The target was [ribosomal protein bS18]-alanine N-acetyltransferase from the Terrabacteria group, or possibly one domain of it: MSDDVKVVKVEDVRDFNEIMEIEEKAFAYPYPIDLFIFDFEHHPYSEYYKLMLDDQIIGYCGLWIIFEDVQITTIAVHPDYQGKGYGDKMMEFIINYVKELGCRNITLEVRVSNNKAINFYKKHQFEIVGLRKQYYENGEDAYLMKRDL

The starting design was a 65-residue minibinder: MNNNKLYTRDEAKEVVLELVPEEYRDEVEEYFDKMPKDVKIVIKSDGEFDSLEEVYKAVIYIKAR

This is the structural model for those sequences.
């Protein structure tokens, strides 16, 4: 069951077709596929990872790894698989991976209203370190959260 | 807390191009030109860029989530 999941690096842009199905279900204002593809193909420091249950993508994350600094650009679990520890498995992978690379911190942005995500990040030792006013398209603020490694 | 200015892609391109060394301008221009036109951008920098890595780190594409 959950023990058969694997975190696999995204190497093929076609994975974003399946990733978009999750994005559209998980977020009220999903990223468009052309931005995922742009980030994947043209940001020199971007890396994407998919959480695989058998042959199905059930989660994903995107990272910018720029020397010692890491940003989580996206992280999501398919709604039908939430609440089962899969987000924890992805976050544990990210933390361990970037520690092995010698990185010193991880940052991210999150809607101030997204209490579930904020609590998830706090569980993984992220702290709120700033506020970005009117960061989201609907005018909502974002917390900037950071974890030291 | 910081106030953020939100730029369009083309506004951010103009700002960043004035802040990079001449040797990086073609690469920076190409990067912005490949970016989807409808992104919103925050530029996290207090001044000029000394390297391409600083540009990639400072230019944040913002979407609804």
């Amino acid at each position: 069951m959950s023990d058969d999941v694997k975190v696999v690096k995204v190497e093929d842009v076609r994975d974003f077709n399946e990733i978009m199905e999750i994005e559209e279900k998980a977020f009220a204002y999903p990223y468009p596929i052309d931005l995922f593809i742009f980030d994947f193909e043209h940001h020199p420091y971007s890396e994407y990872y998919k959480l695989m249950l058998d042959d199905q993508i059930i989660g994903y994350c995107g990272l910018w790894i720029i020397f010692e600094d890491v940003q989580i650009t996206t992280i999501a679990v398919h709604p039908d698989y939430q609440g089962k520890g899969y987000g924890d498995k992805m976050m544990e992978f990210i933390i361990n991976y970037v520690k092995e690379l010698g990185c010193r911190n991880i940052t991210l942005e999150v809607r101030v209203s997204n209490n579930k995500a904020i609590n998830f990040y706090k569980k993984h030792q992220f702290e709120i370190v700033g506020l970005r006013k009117q960061y989201y398209e609907n005018g909502e603020d974002a917390y900037l959260m950071k974890r030291d490694l | 807390m910081n106030n953020n200015k939100l730029y369009t892609r083309d506004e951010a391109k103009e700002v960043v191009l004035e802040l990079v060394p001449e040797e990086y301008r073609d690469e920076v221009e190409e990067y912005f030109d490949k970016m989807p036109k409808d992104v919103k951008i925050v530029i996290k920098s207090d001044g000029e860029f000394d390297s391409l890595e600083e540009v990639y780190k400072a230019v944040i594409y913002i979407k609804a989530r």

The site on the target included a helical patch around L35, F38, D39 and H42, a set of strands carrying W64, D69, Q71 and E109, and a loop from K133 to E137. All structures and binding effects described here were computed, and would need testing in the laboratory. Every change was made in the binder, and each design was built on and compared with the reference, the best design up to that point.

## Design 1: V59R and I60Y

These neighboring loop residues both faced target W64, which V59 grazed and I60 rested against. The double change was predicted to bind worse, so the starting design remained the reference. R59 lay against W64 and formed a salt bridge with target E109, but Y60 found no steady partner. Binder Y61 also lost contact with target F38, so the new charge pair may have come at the expense of packing.

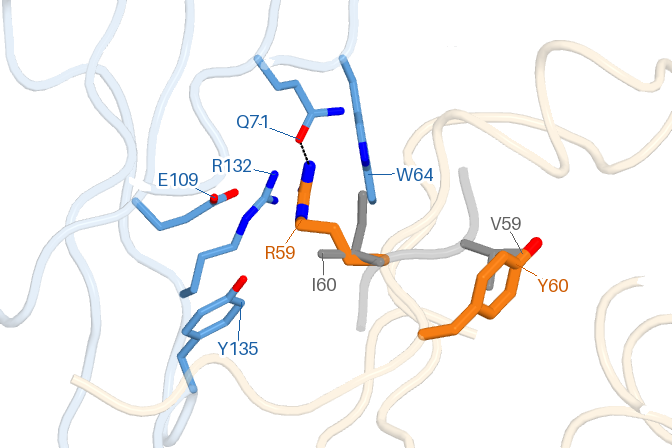
V59R and I60Y near target W64, Q71 and E109, with old side chains in gray, new ones in orange and target residues in blue. These views use one predicted model apiece and draw its polar contacts as dashes; only those that persist from model to model count as bonds in the text.

## Design 2: L6Q and I60H

Binder L6 only brushed target Q134, while I60 leaned on target W64. The pair was predicted to be advantageous and became the reference. Q6 hydrogen-bonded to the backbone of target Q134 and Y136, and H60 kept the W64 contact while hydrogen-bonding to target Y135. Polar groups plausibly suited this loop's available bonding partners, though neither change could be credited alone.

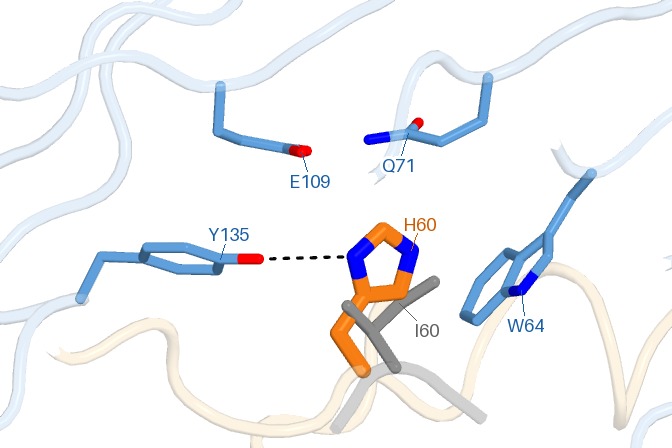
I60H beside target W64 and Y135.

## Design 3: Y31I and H60W

Y31, in the binder's second helix, lay against target F38 and H43, and H60 bridged target W64 and Y135. This design was a far poorer predicted binder and was dropped. I31 hardly reached F38, while W60 touched target W64, Q71 and E109 without the bond to Y135. Losing the broad ring at 31, crowding position 60, or both could have been responsible.

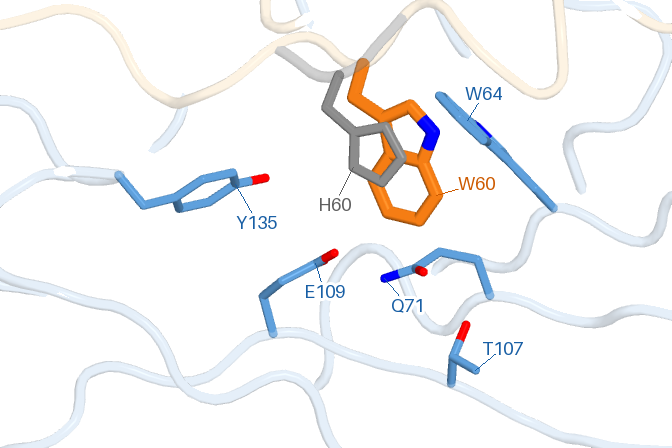
H60W among target W64, Q71, E109 and Y135.

## Design 4: N4Q and Y56N

Binder N4 skimmed target K133 and Q134. Y56, in the third helix, covered target H43, P44 and Y45 and shared a backbone hydrogen bond with H43. The changes were predicted to be severely damaging and were not kept. Q4 remained peripheral, while N56 retained the hydrogen bond but nestled only against P44. The missing aromatic surface at 56 seemed the likelier cause.

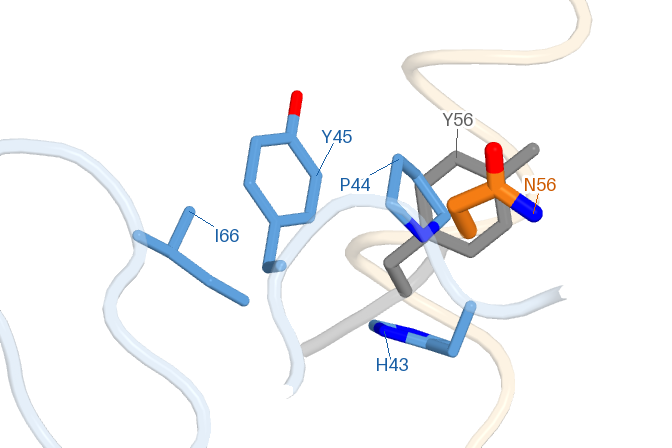
Y56N next to target H43, P44 and Y45.

## Design 5: E53D and Y61R

E53, also in the third helix, touched target Y45, I66 and F67. Binder loop residue Y61 sat among target L35, F38 and W64 and hydrogen-bonded to D39. The design was predicted to bind much worse, leaving the reference unchanged. The shorter D53 hydrogen-bonded to Y45 but lost I66, and R61 formed a salt bridge with D39 but lost L35. Arginine was probably a poor substitute for a ring in such hydrophobic surroundings.

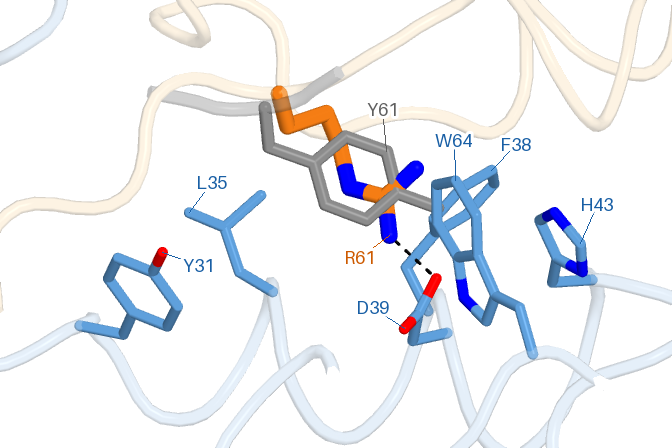
Y61R with target L35, F38, D39 and W64.

## Design 6: K34H and V59M

K34 extended from the binder's second helix across target F38 and H42, and V59 was at the fringe of target W64. This pair was predicted to be strongly damaging and was set aside. Both replacements kept much the same contacts, offering no direct explanation. Elsewhere, binder P36 lost target L35, Y56 lost its bond to target H43, and H60 left W64, hinting at a wider shift.

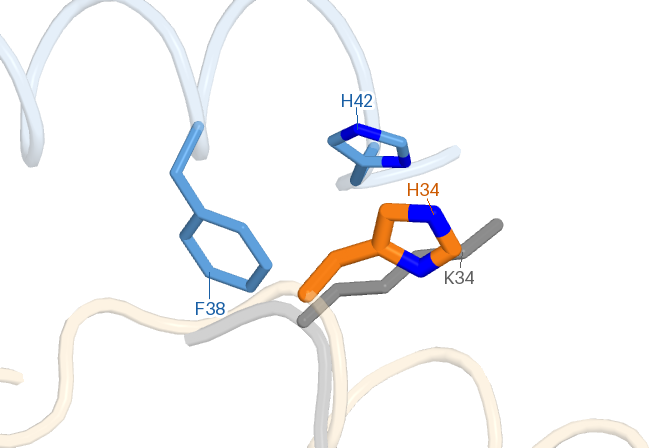
K34H alongside target F38 and H42.

## Design 7: K57Y and Y61R

K57, in the third helix, lay along target I66 and made a salt bridge with D69, while Y61 occupied the patch around target L35, F38 and W64. The result was a much poorer predicted binder and was discarded. Y57 reached target Q71 but gave up the salt bridge, and R61 again paired with target D39 while losing L35. Two large setbacks sharing Y61R cast suspicion on it, although it was never tested alone.

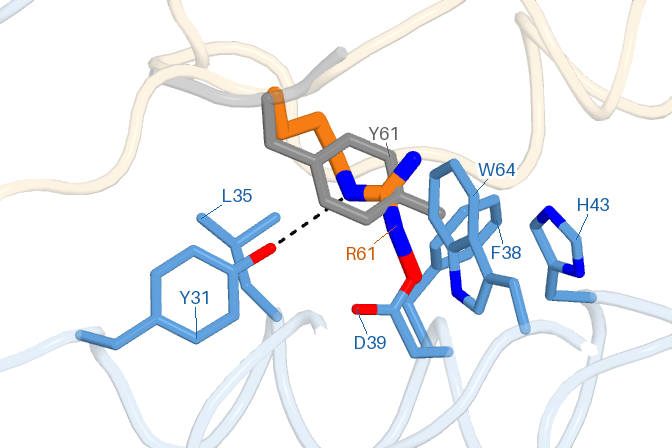
Y61R amid target L35, F38, D39 and W64.

## Design 8: K57E and H60N

K57 was paired with target D69, and H60 contacted target W64 and Y135. The changes were predicted to be tolerated, without enough gain to replace the reference. E57 kept target I66 but placed a negative charge near D69. N60 left W64 and hydrogen-bonded to target E109 and Y135. Either the salt bridge mattered little, or new hydrogen bonds offset its loss.

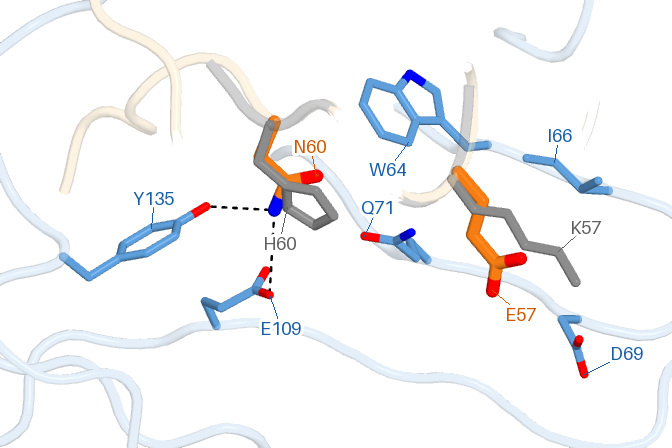
K57E and H60N near target I66, D69, E109 and Y135.

## Design 9: K44L and I62L

In the binder's loops, K44 formed a salt bridge with target E109 but also lay against the positively charged R132, and I62 touched target Y135, Y136 and E137. The design was predicted to bind better and became the reference. L44 kept the R132 contact without either charge interaction, while L62 stayed on Y136 and E137. Relief of repulsion was a plausible reason, but the different branching at 62 may also have helped.

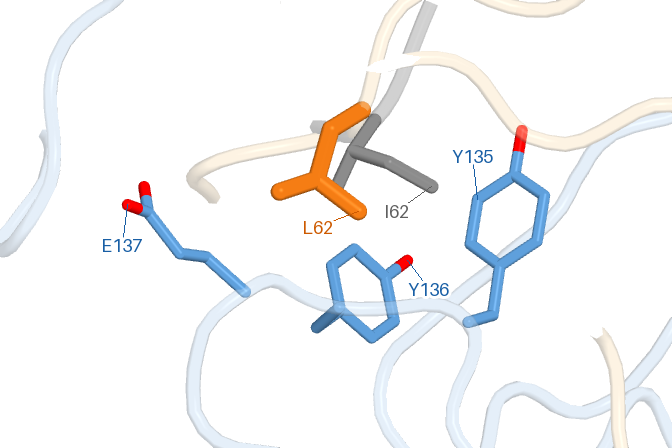
I62L beside target Y135, Y136 and E137.

## Design 10: A64G

Near the binder's C-terminus, A64 rested on target Y29. Removing its methyl group was predicted to be neutral, and the reference kept alanine. G64 traded that contact for a backbone hydrogen bond with target R111, while binder K63 lost target Y135 and Y136. The flexible tail seemed able to settle in another, comparable arrangement.

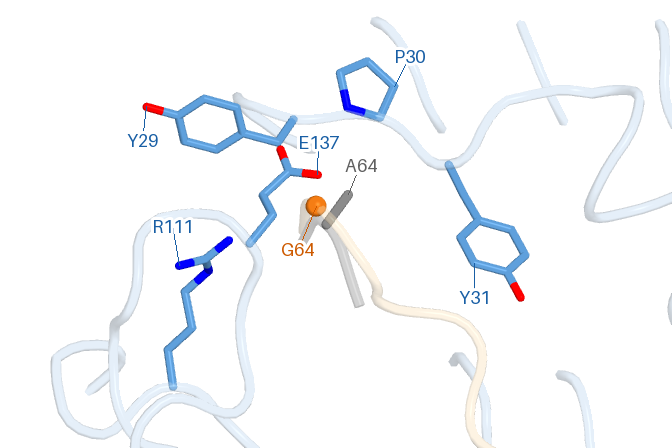
A64G near target Y29 and R111.

## Design 11: V42N

V42, in the binder's first strand, made only glancing contact with target Y135. This single change gave a better predicted binder and was carried forward as the reference. N42 settled against Y135, and the tail rearranged: L62 gained target F36 and T74, and K63 gained a backbone hydrogen bond with the target's Y31. With no hydrogen bond from N42 to the target, the benefit may have come from closer fit or from the repositioned tail.

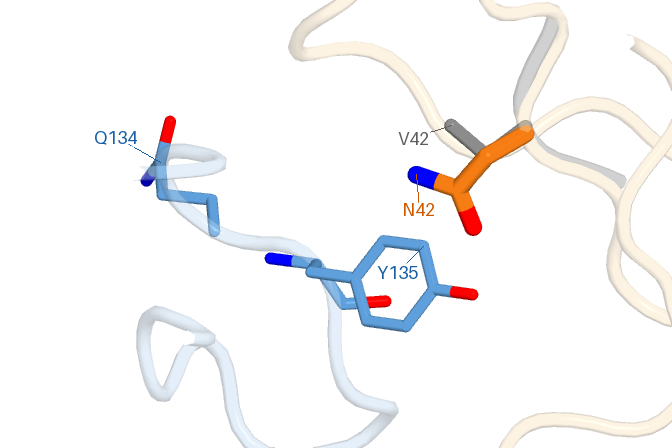
V42N next to target Q134 and Y135.

## Design 12: K34L and Y61F

K34 lay across target F38 and H42, and Y61 combined hydrophobic packing with a hydrogen bond to target D39. The pair was predicted to be tolerated but was not adopted. L34 kept both partners, and F61 preserved the packing and added target H43 while losing the hydrogen bond. Set beside the arginine designs, this suggested that the ring at 61 mattered more than its hydroxyl.

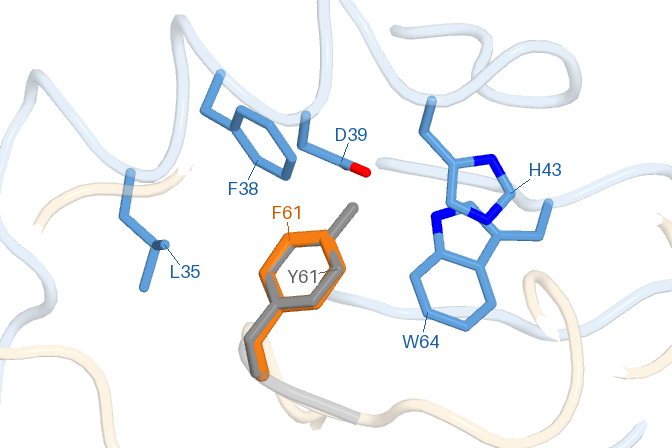
Y61F among target L35, F38, D39, H43 and W64.

## Design 13: M35Y

M35, just past the binder's second helix, leaned against target F38. Tyrosine here was predicted to bind worse, so methionine stayed. Y35 reached no new partner, while binder Y31 lost target H43, and Q6 and H60 lost their bonds to target Q134 and Q71, respectively. The bulkier, stiffer side chain may have nudged its neighbors out of place.

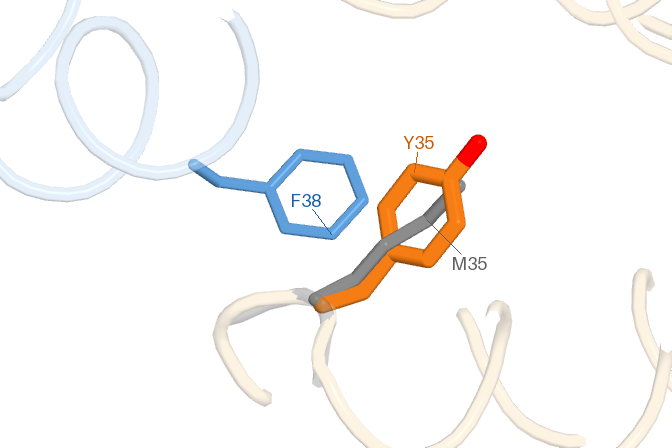
M35Y against target F38.

## Design 14: H60I

In the reference, H60 now touched target W64 and hydrogen-bonded to Q71 and Y135. Restoring the original isoleucine was predicted to make little difference, and histidine was retained. I60 contacted only W64, and binder Q6 also lost its bonds to the target's backbone. The hydrogen bonds seen in design 2 therefore appeared dispensable in this background, or were offset by new packing from binder L62 and K63.

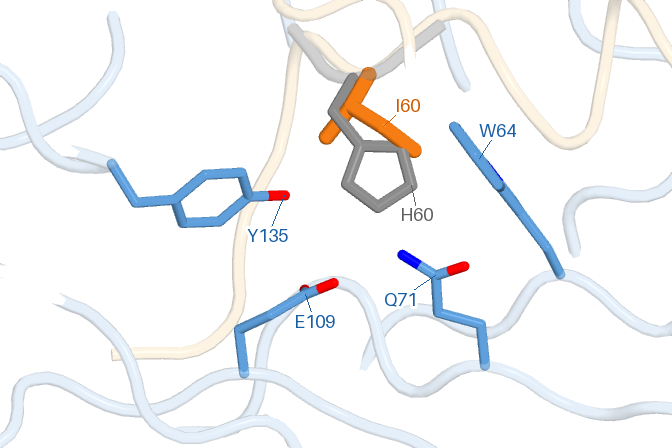
H60I near target W64, Q71 and Y135.

## Design 15: K57L

Besides touching target I66 and pairing with D69, K57 now shared a backbone hydrogen bond with target Q71. The change was predicted to be damaging and was rejected. L57 kept only I66, and binder L62 slipped away from the target's Y31, L35 and F36. Since glutamate had been tolerated at 57 alongside H60N, the cause may have been the loss of a long, polar side chain more than the loss of positive charge.

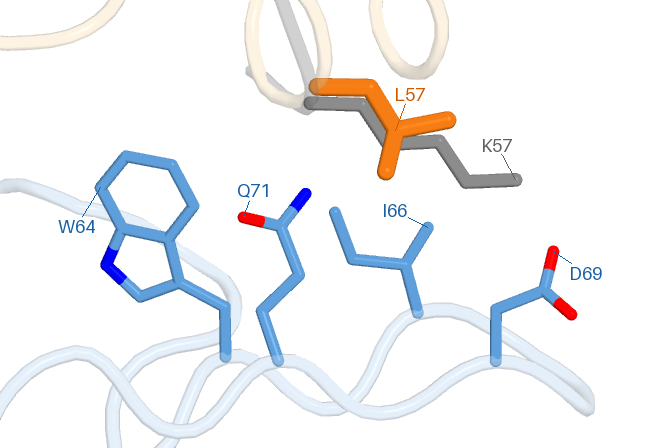
K57L beside target I66, D69 and Q71.

## Design 16: R65I

The binder's last residue, R65, formed a salt bridge with target E23, hydrogen-bonded to T74, R111 and N114, and lay against the target's F27, Y31 and Y136. The variant was a poorer predicted binder, so arginine stayed. I65 kept F27 and made a backbone hydrogen bond with Y136, but the rest of the network disappeared. A short hydrocarbon side chain probably could not replace arginine's reach, charge and hydrogen-bond donors.

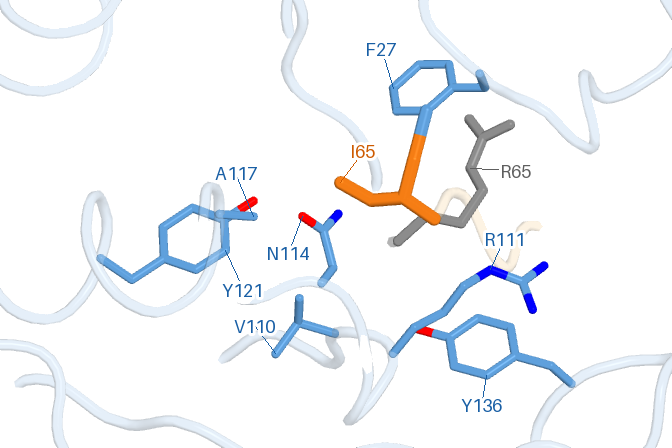
R65I near target F27, R111, N114 and Y136.

## Design 17: Y31W and L44V

Binder Y31 covered target F38 and H43, and L44 touched target R132. These changes were predicted to be tolerated, and the reference stood. W31 kept F38 and shifted from H43 to target H42, hydrogen-bonding to its backbone, while V44 stayed on R132. In contrast to the isoleucine of design 3, tryptophan apparently supplied enough flat surface to keep covering F38.

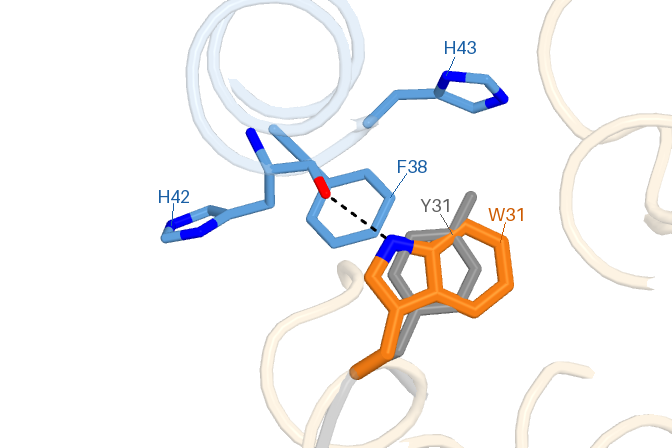
Y31W with target F38, H42 and H43.

## Design 18: L62F and K63E

L62 sat among the target's Y31, L35, F36, T73 and T74. K63 touched target Y135, hydrogen-bonded to its backbone, and shared a backbone hydrogen bond with the target's Y31. The design was predicted to bind about equally well and was not taken forward. F62 exchanged F36 and T74 for target D39 and W64, while E63 kept only the bond to Y31. That bond used the binder's backbone, which may explain why it survived the charge reversal.

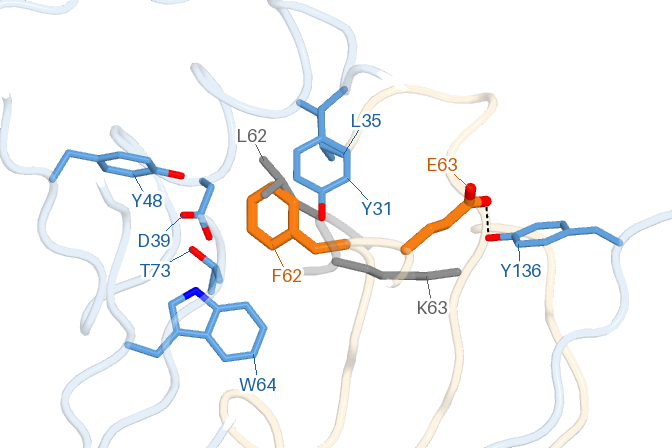
L62F and K63E near the target's Y31, L35, W64 and T73.

## What the predictions favor

The best design overall was design 11, carrying L6Q, V42N, K44L, I60H and I62L. It was predicted to bind far better than the start, with a confidently modelled interface: MNNNKQYTRDEAKEVVLELVPEEYRDEVEEYFDKMPKDVKINILSDGEFDSLEEVYKAVHYLKAR

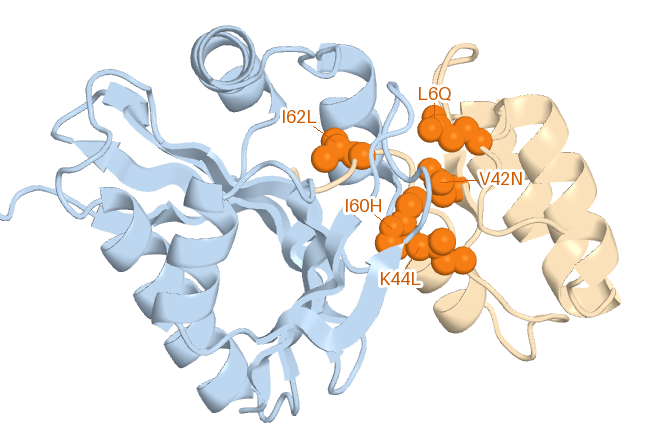
The final complex, with the target in pale blue, the binder in pale orange and side chains that differ from the start as orange spheres.

The predictions favored aromatic rings at binder positions 31, 56 and 61, covering the target surface formed by L35, F38, H43, P44, Y45 and W64. Tryptophan at 31 and phenylalanine at 61 were acceptable, though all evidence for these rings came from paired changes. Single changes gave firmer support to asparagine at 42 against target Y135, methionine at 35 against F38, lysine at 57 near D69, and arginine at 65 reaching E23.

The modelled interface also suited an uncharged aliphatic residue at 44 beside target R132 and a hydrophobic residue at 62. Glutamine at 6 arrived in an improved design but was never isolated. Position 60 accepted histidine, isoleucine or asparagine, and positions 63 and 64 allowed some variation.

The predictions argued against aliphatic replacements at 57 and 65 and tyrosine at 35. Less certainly, they disfavored tyrosine or tryptophan at 60, the K34H and V59M combination, and giving up an interface ring for a smaller or charged side chain, even when that created a salt bridge.